The surface this nanobody covers on its target, a MaoC-like domain-containing protein from Mycobacteriales, consists mostly of loops. A glycine-rich loop offers exposed backbone and a phenylalanine, a neighbouring stretch adds hydrophobic side chains, and arginines and a lysine border the patch.

Target sequence: MVTLACVHVEPTVVFAEDLRVGHEYQLGAHTVTEAELLDFARQWDPQGFHVDAEIAAAGAFGGLIASGIHTIAVFQRLAVRDVFDAWSVIAGRRLVEVAFLHPVRPDDTLTGSMVIDDIVFDDRARALVTGTAIMVNQKNRPVLRTVVELFVRSRS

Starting nanobody: QVQLQESGGGLVQAGGSLRLSCAASGSTSNIFAMGWYRQAPGKEREQVAGIDDDGWTSYADSVKGRFTISRDNDTVYLQMNSLKPEDTAVYYCAAYVPIDDTYEDFLEYWGQGTQVTVSS

Backbone model:
């Protein structure tokens, strides 16, 4: 009888010493459907051009666009899923910069990357990690740039 | 500064076609969106069609399936098929240039308008 032993691979927890300045992480994809866009905006950013297609059509946007706050939330979801979940994260500290570089449309697919800019150890068994992230749409147009800070545990 | 020059208007029989053009000149590299608007006598100006810098397009319900907006560099076109008398209006081209890189506010530029008249 062949036993399918789950090869028990302990998740390798990444501590601050394991990180490298200049390392680039790829963030996966998220499609912002119209339904998601409207649901987010109605709850959290109900400006006319985010929630009302006729108001949005009357102006420069010509139709609905996603809240910029929603785009930040997409970044955070992908960053947690694809990067931070493996790190021994203590807490986020700041969104140091947030720049909305282009509107996000219903059904846009957003992808991204994040580069570690700096790692500063302190005397409390942790490091402050600074990263710059860029999110792009399906045509490779940048839609978001953000600089984030978080504390990551050190081994000692 | 952006200047817009429309052309292609005229008189046409119902069921016919026209193609409007709008050439943008000047500082055109930062145009976010261009579009066509129309105003019939006694009516408010309304959006007809729009196209943004990613090629995303929008249309008023009244023209869907009959009109097509397209862009070639700094010129935007409106192909108008199956024209009806209710399409009679002055058609205006507009361009939107973001004031900064945050897309929070726009400078608007408008053409002088071109008359489209659709006879029964």
């Amino acid at each position: 009888m062949v036993t399918l032993a789950c090869v028990h691979v302990e998740p390798t927890v990444v501590f601050a010493e394991d990180l490298r300045v200049g390392h680039e992480y790829q963030l996966g994809a998220h499609t912002v459907t119209e339904a998601e866009l409207l649901d987010f905006a109605r709850q959290w950013d109900p400006q006319g051009f985010h929630v009302d297609a006729e108001i949005a059509a009357a102006g420069a946007f010509g139709g609905l666009i996603a809240s910029g706050i929603h785009t930040i939330a997409v970044f955070q979801r992908l960053a947690v899923r694809d990067v931070f979940d493996a790190w021994s994260v203590i807490a986020g500290r700041r969104l140091v910069e947030v720049a909305f570089l282009h509107p996000v449309r219903p059904d846009d697919t957003l992808t991204g990357s994040m580069v570690i800019d700096d790692i500063v150890f302190d005397d409390r068994a942790r490091a402050l990690v600074t990263g710059t992230a860029i999110m792009v749409n399906q045509k490779n147009r940048p839609v978001l740039r953000t600089v984030v800070e978080l504390f990551v545990r050190s081994r000692s | 500064q952006v200047q817009l020059q429309e052309s292609g208007g005229g008189l046409v029989q119902a069921g016919g076609s026209l193609r409007l053009s709008c050439a943008a000149s000047g500082s055109t590299s930062n145009i976010f969106a261009m579009g066509w608007y129309r105003q019939a006598p006694g009516k408010e100006r309304e959006q007809v069609a729009g196209i943004d810098d990613d090629g995303w397009t929008s249309y008023a319900d009244s023209v869907k399936g009959r009109f097509t907006i397209s862009r070639d560099n700094d010129t935007v076109y409106l192909q108008m098929n199956s024209l009806k008398p209710e399409d009679t209006a002055v058609y205006y081209c507009a361009a939107y240039v973001p004031i900064d890189d945050t897309y929070e506010d726009f400078l608007e530029y408008w053409g002088q308008g071109t008359q489209v008249t659709v006879s029964s």

All structures and effects on binding described here are computed, not measured. Numbering runs sequentially along each chain, without an antibody scheme. Each round makes replacements in the reference, the best binder so far.

Problem: What follows from F106→H and L107→I in CDR3?

Solution: The pair is predicted to weaken binding and is dropped. Binder F106 rests against target A60 and F61, whereas histidine keeps only A60, and position 107 has no lasting contact either way. The smaller, more polar ring may cover this patch less well, despite new contacts elsewhere in CDR3.

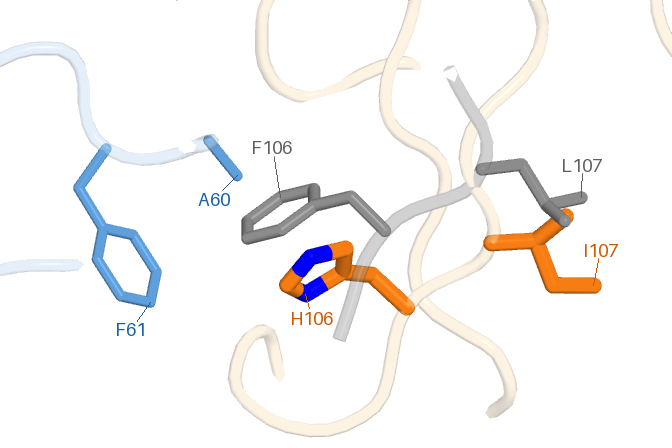
F106→H and L107→I near target A60 and F61, with old side chains gray, new ones orange and target residues blue. Here and below, any dashes link polar atoms that lie close in one sampled model; only those that persist from model to model count as bonds in the text.

Problem: How does the binder fare with W56→F in CDR2 and Y96→F, D101→G and T102→Y in CDR3?

Solution: It scores below the reference, which stays. The smaller ring at 56 loses target G62, and binder F96 loses target G59, although the new tyrosine reaches target A99. Thinner coverage of the glycine-rich loop is a possible cause, but no replacement is tested alone.

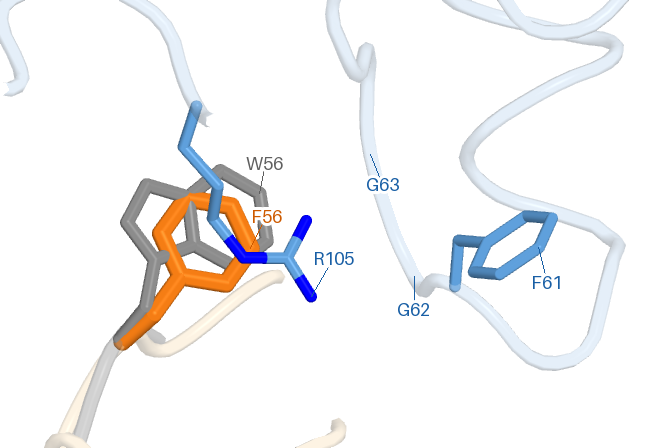
W56→F beside target G62, G63 and R105.

Problem: What if CDR2 takes D52→E, D53→Q and W56→Q, and CDR3 takes D101→F?

Solution: The design comes out far behind in the prediction and is discarded. In the reference, binder D52 and D53 form salt bridges with target R105 and R141, respectively. The variant cannot be placed reliably, so disruption of these charge pairs is only a guess.

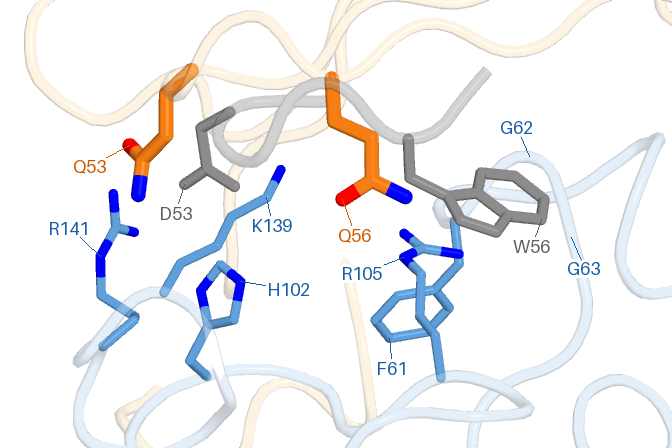
W56→Q and D53→Q with target G62, H102, R105 and R141.

Problem: Where do W56→Y and T57→I in CDR2, with I99→P and L107→S in CDR3, lead?

Solution: They are predicted to destabilize the complex greatly, and none is kept. Of the four original residues, only W56 steadily touches the target, at G62, G63 and R105. No dependable binding geometry emerges; the smaller ring or an altered loop shape could be responsible.

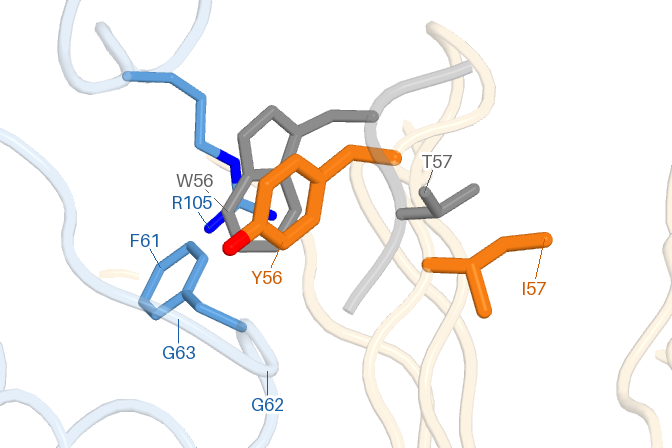
W56→Y and T57→I near target G62, G63 and R105.

Problem: What comes of A33→R in CDR1 together with E104→R, D105→Y and F106→Y in CDR3?

Solution: This design scores far above the reference and takes its place. Where alanine only grazes target A60, binder R33 hydrogen-bonds to its backbone and lies against target F61. Binder R104 gains target F100, Y106 keeps the old ring's contacts, and Y105 makes no steady contact. Added reach may outweigh placing R33 near the positive target R105, though the credit belongs to the whole set.

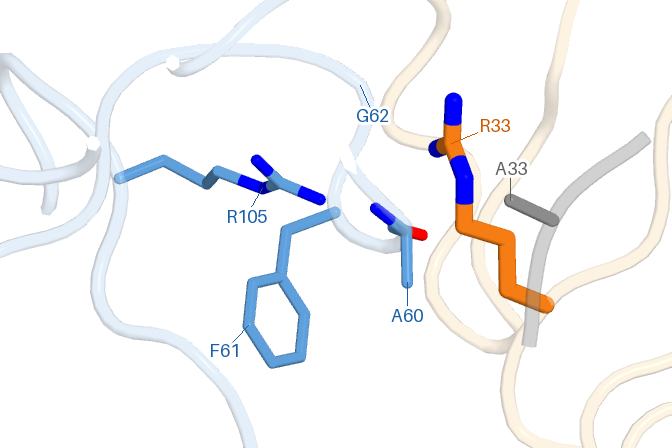
A33→R beside target A60, F61 and R105.

Problem: Do G55→A and S58→N in CDR2 make a difference?

Solution: Predicted binding is about the same, so the reference stands. Binder N58 adds a hydrogen bond to the backbone of target G62, position 55 still just brushes target K139, and binder T102 loses target A99. An exposed hydrogen bond may gain little, since it replaces one to water.

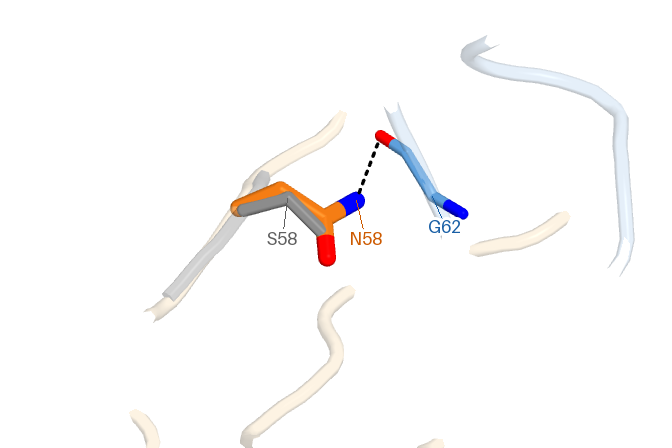
S58→N next to target G62.

Problem: What happens with F32→L, D52→Q, G55→S and D101→T, spread over all three CDRs?

Solution: The set is predicted to weaken binding sharply and is left behind. In the reference, binder F32 touches target F61, while binder D52 and D101 pair with target R105 and R145. Neutralizing D52 may matter, but the variant's placement is too uncertain to tell.

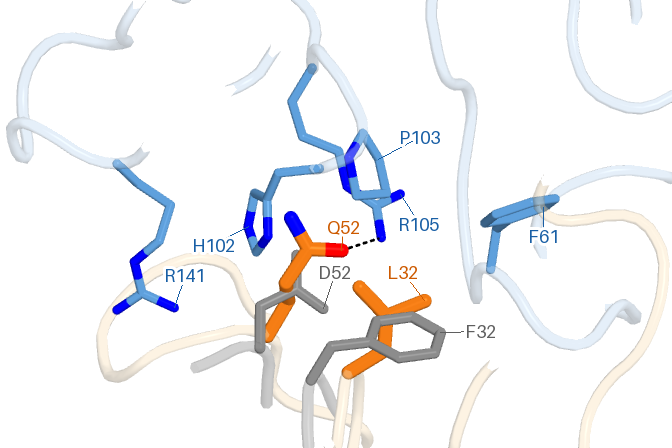
D52→Q and F32→L with target F61, H102 and R105.

Problem: How does D101→W in CDR3 do on its own?

Solution: It scores far below the reference and is rejected. Tryptophan trades the salt bridge to target R145 for contacts with target F61, F100, L101 and P103. Meanwhile binder Y103 loses its backbone hydrogen bond to target F100, and binder D54 slips off target R141. The bulky ring seems to win its contacts by unsettling others.

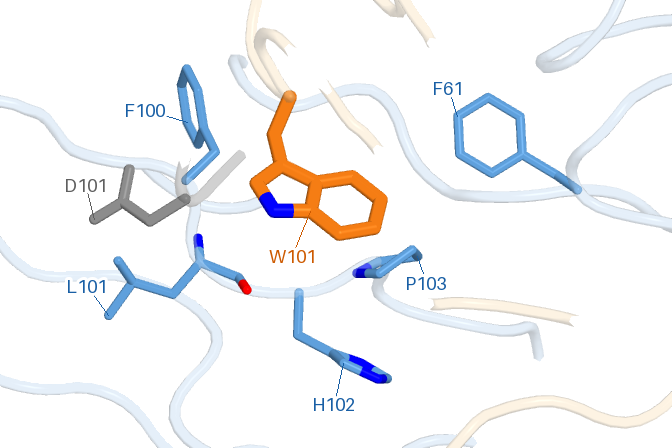
D101→W near target F61, F100, L101 and P103, with the old binder laid onto the new pose.

Problem: What does F32→M do in CDR1?

Solution: It is predicted to stabilize the complex and joins the reference. At this stage phenylalanine contacts only target F61, while methionine reaches both F61 and H102. A flexible hydrophobic chain probably follows this uneven surface better than a rigid ring.

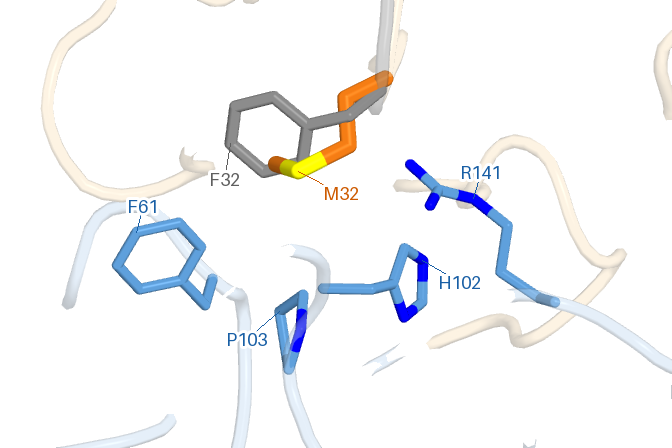
F32→M beside target F61, H102 and P103.

Problem: What is the effect of Y96→Q and R104→A in CDR3?

Solution: The pair comes out ahead in the prediction, and both are carried forward. Binder Q96 hydrogen-bonds to the backbone of target A60, where tyrosine only leans against that residue. Binder A104 gives up target F100 and skims target F61. The new bond may help, as may less positive charge near a basic surface; the two cannot be separated.

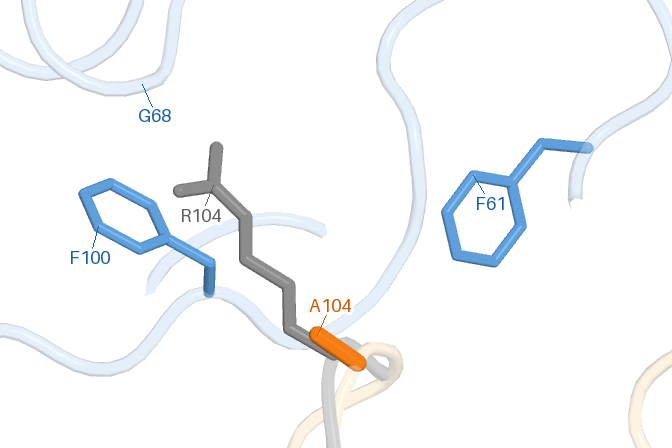
R104→A near target F61 and F100.

Problem: How does the complex respond to W56→E in CDR2?

Solution: The replacement is predicted to destabilize it, so tryptophan stays. Glutamate forms a salt bridge with target K139 but approaches the negative target D108 and abandons the ring's contacts with target G62 and R105. Binder M32 also loses its partners. One charge pair apparently cannot make up for that packing.

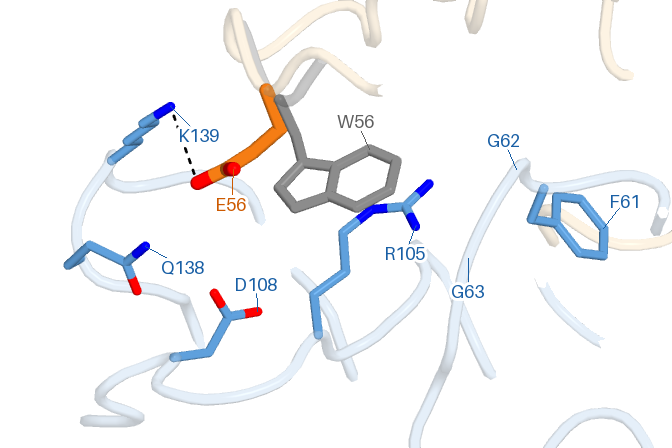
W56→E among target G62, R105, D108 and K139.

Problem: What results from R33→Y, W56→F, S58→A and Y106→W, across the three CDRs?

Solution: The variant falls far behind in the prediction and is set aside. Positions 33, 56 and 58 keep their packing partners, but 106 moves from target F61 to A60, and binder M32 also loses F61. Poorer coverage of that ring may contribute, though with CDR2 gaining contacts, the size of the drop is unexplained.

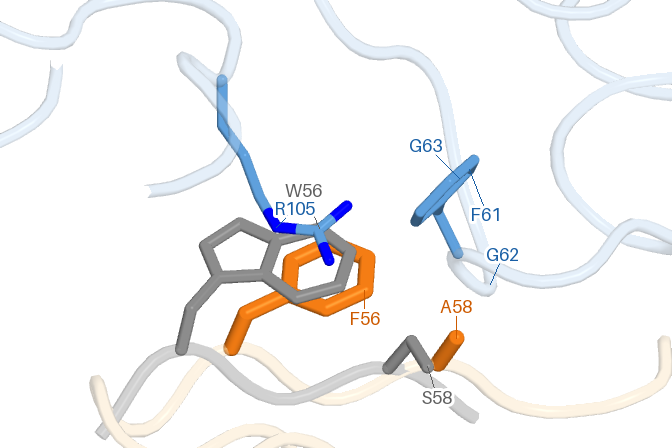
W56→F and S58→A near target G62 and R105.

Problem: What does Y103→F, removing a hydroxyl in CDR3, change?

Solution: It scores level with the reference, which keeps tyrosine. Either ring contacts target F61, I65 and F100 through P103, with the same backbone hydrogen bond to target F100. Binder D54 loses a hydrogen bond to target K139, but the hydroxyl looks dispensable.

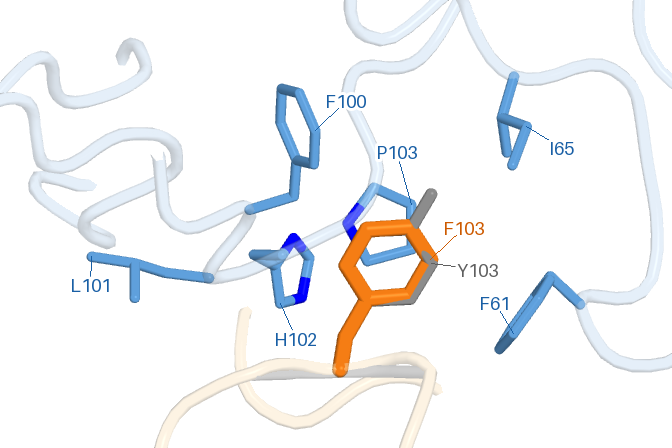
Y103→F among target F61, I65 and F100 through P103.

Problem: Where does D101→S in CDR3 leave the design?

Solution: It comes out about even in the prediction, and aspartate is retained. Serine loses the salt bridge to target R145 and only grazes target L101. That bridge therefore seems to add little, which points to bulk as the trouble with tryptophan here.

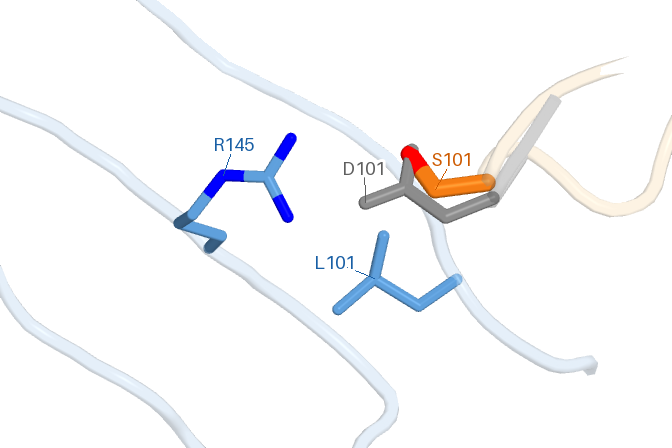
D101→S beside target L101 and R145.

Problem: And what of Y103→T in the same loop?

Solution: Threonine is predicted to weaken binding and is not adopted. It preserves the backbone hydrogen bond but no longer reaches target I65, while binder M32 and R33 both lose target F61. The ring likely fills this space and steadies the CDR1 contacts too.

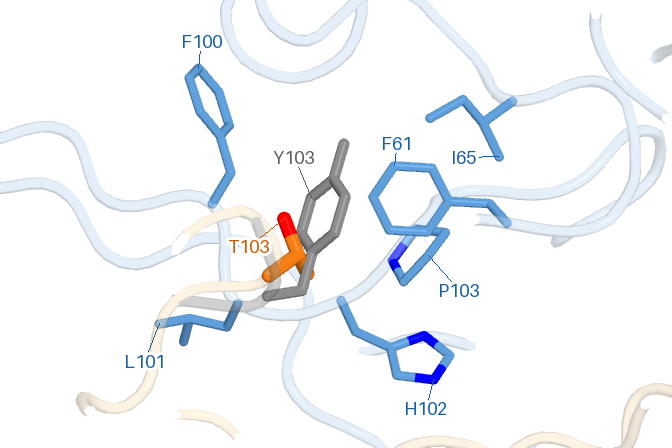
Y103→T among target F61, I65 and F100 through P103.

Problem: Does lengthening a CDR3 side chain through D101→E matter?

Solution: Predicted binding hardly moves, and the reference is unchanged. Glutamate keeps the contact with target L101 and the bridge to target R145, while nearing the negative target E97. This fits a position tolerant of modest polar side chains.

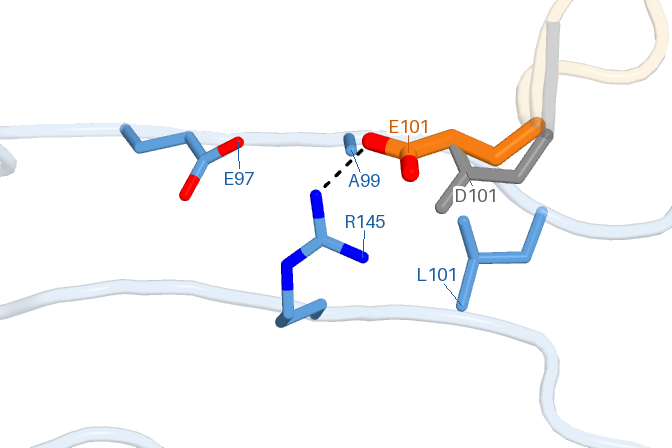
D101→E near target E97, L101 and R145.

The best design carries F32→M, A33→R, Y96→Q, E104→A, D105→Y and F106→Y. It scores far above the start, and its interface is predicted with confidence.

Final nanobody: QVQLQESGGGLVQAGGSLRLSCAASGSTSNIMRMGWYRQAPGKEREQVAGIDDDGWTSYADSVKGRFTISRDNDTVYLQMNSLKPEDTAVYYCAAQVPIDDTYAYYLEYWGQGTQVTVSS

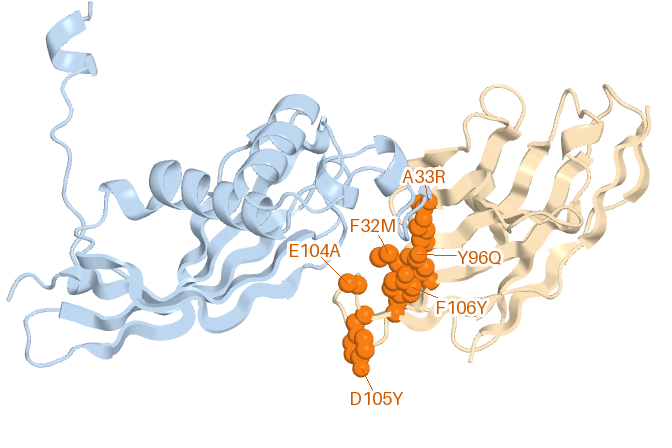
The whole final complex, with the target pale blue, the binder pale orange and side chains that differ from the start as orange spheres.

The predictions favor a binder that surrounds target F61, here with flexible M32, long R33 and the rings of Y103 and Y106. Binder position 103 does best with an aromatic side chain, tyrosine or phenylalanine, that reaches target I65 while its backbone pairs with target F100. Along the glycine-rich loop, the favored design uses a hydrogen-bonding glutamine at 96, introduced together with alanine at 104, and a broad tryptophan at 56. Binder aspartates 52 to 54 complement target R105, K139 and R141, although their individual worth is untested.

The predictions argue against glutamate at 56, threonine at 103 and tryptophan at 101, where aspartate, glutamate and serine serve about equally. On this surface, an added salt bridge or extra contact is not expected to pay if it disturbs the existing packing and backbone pairing.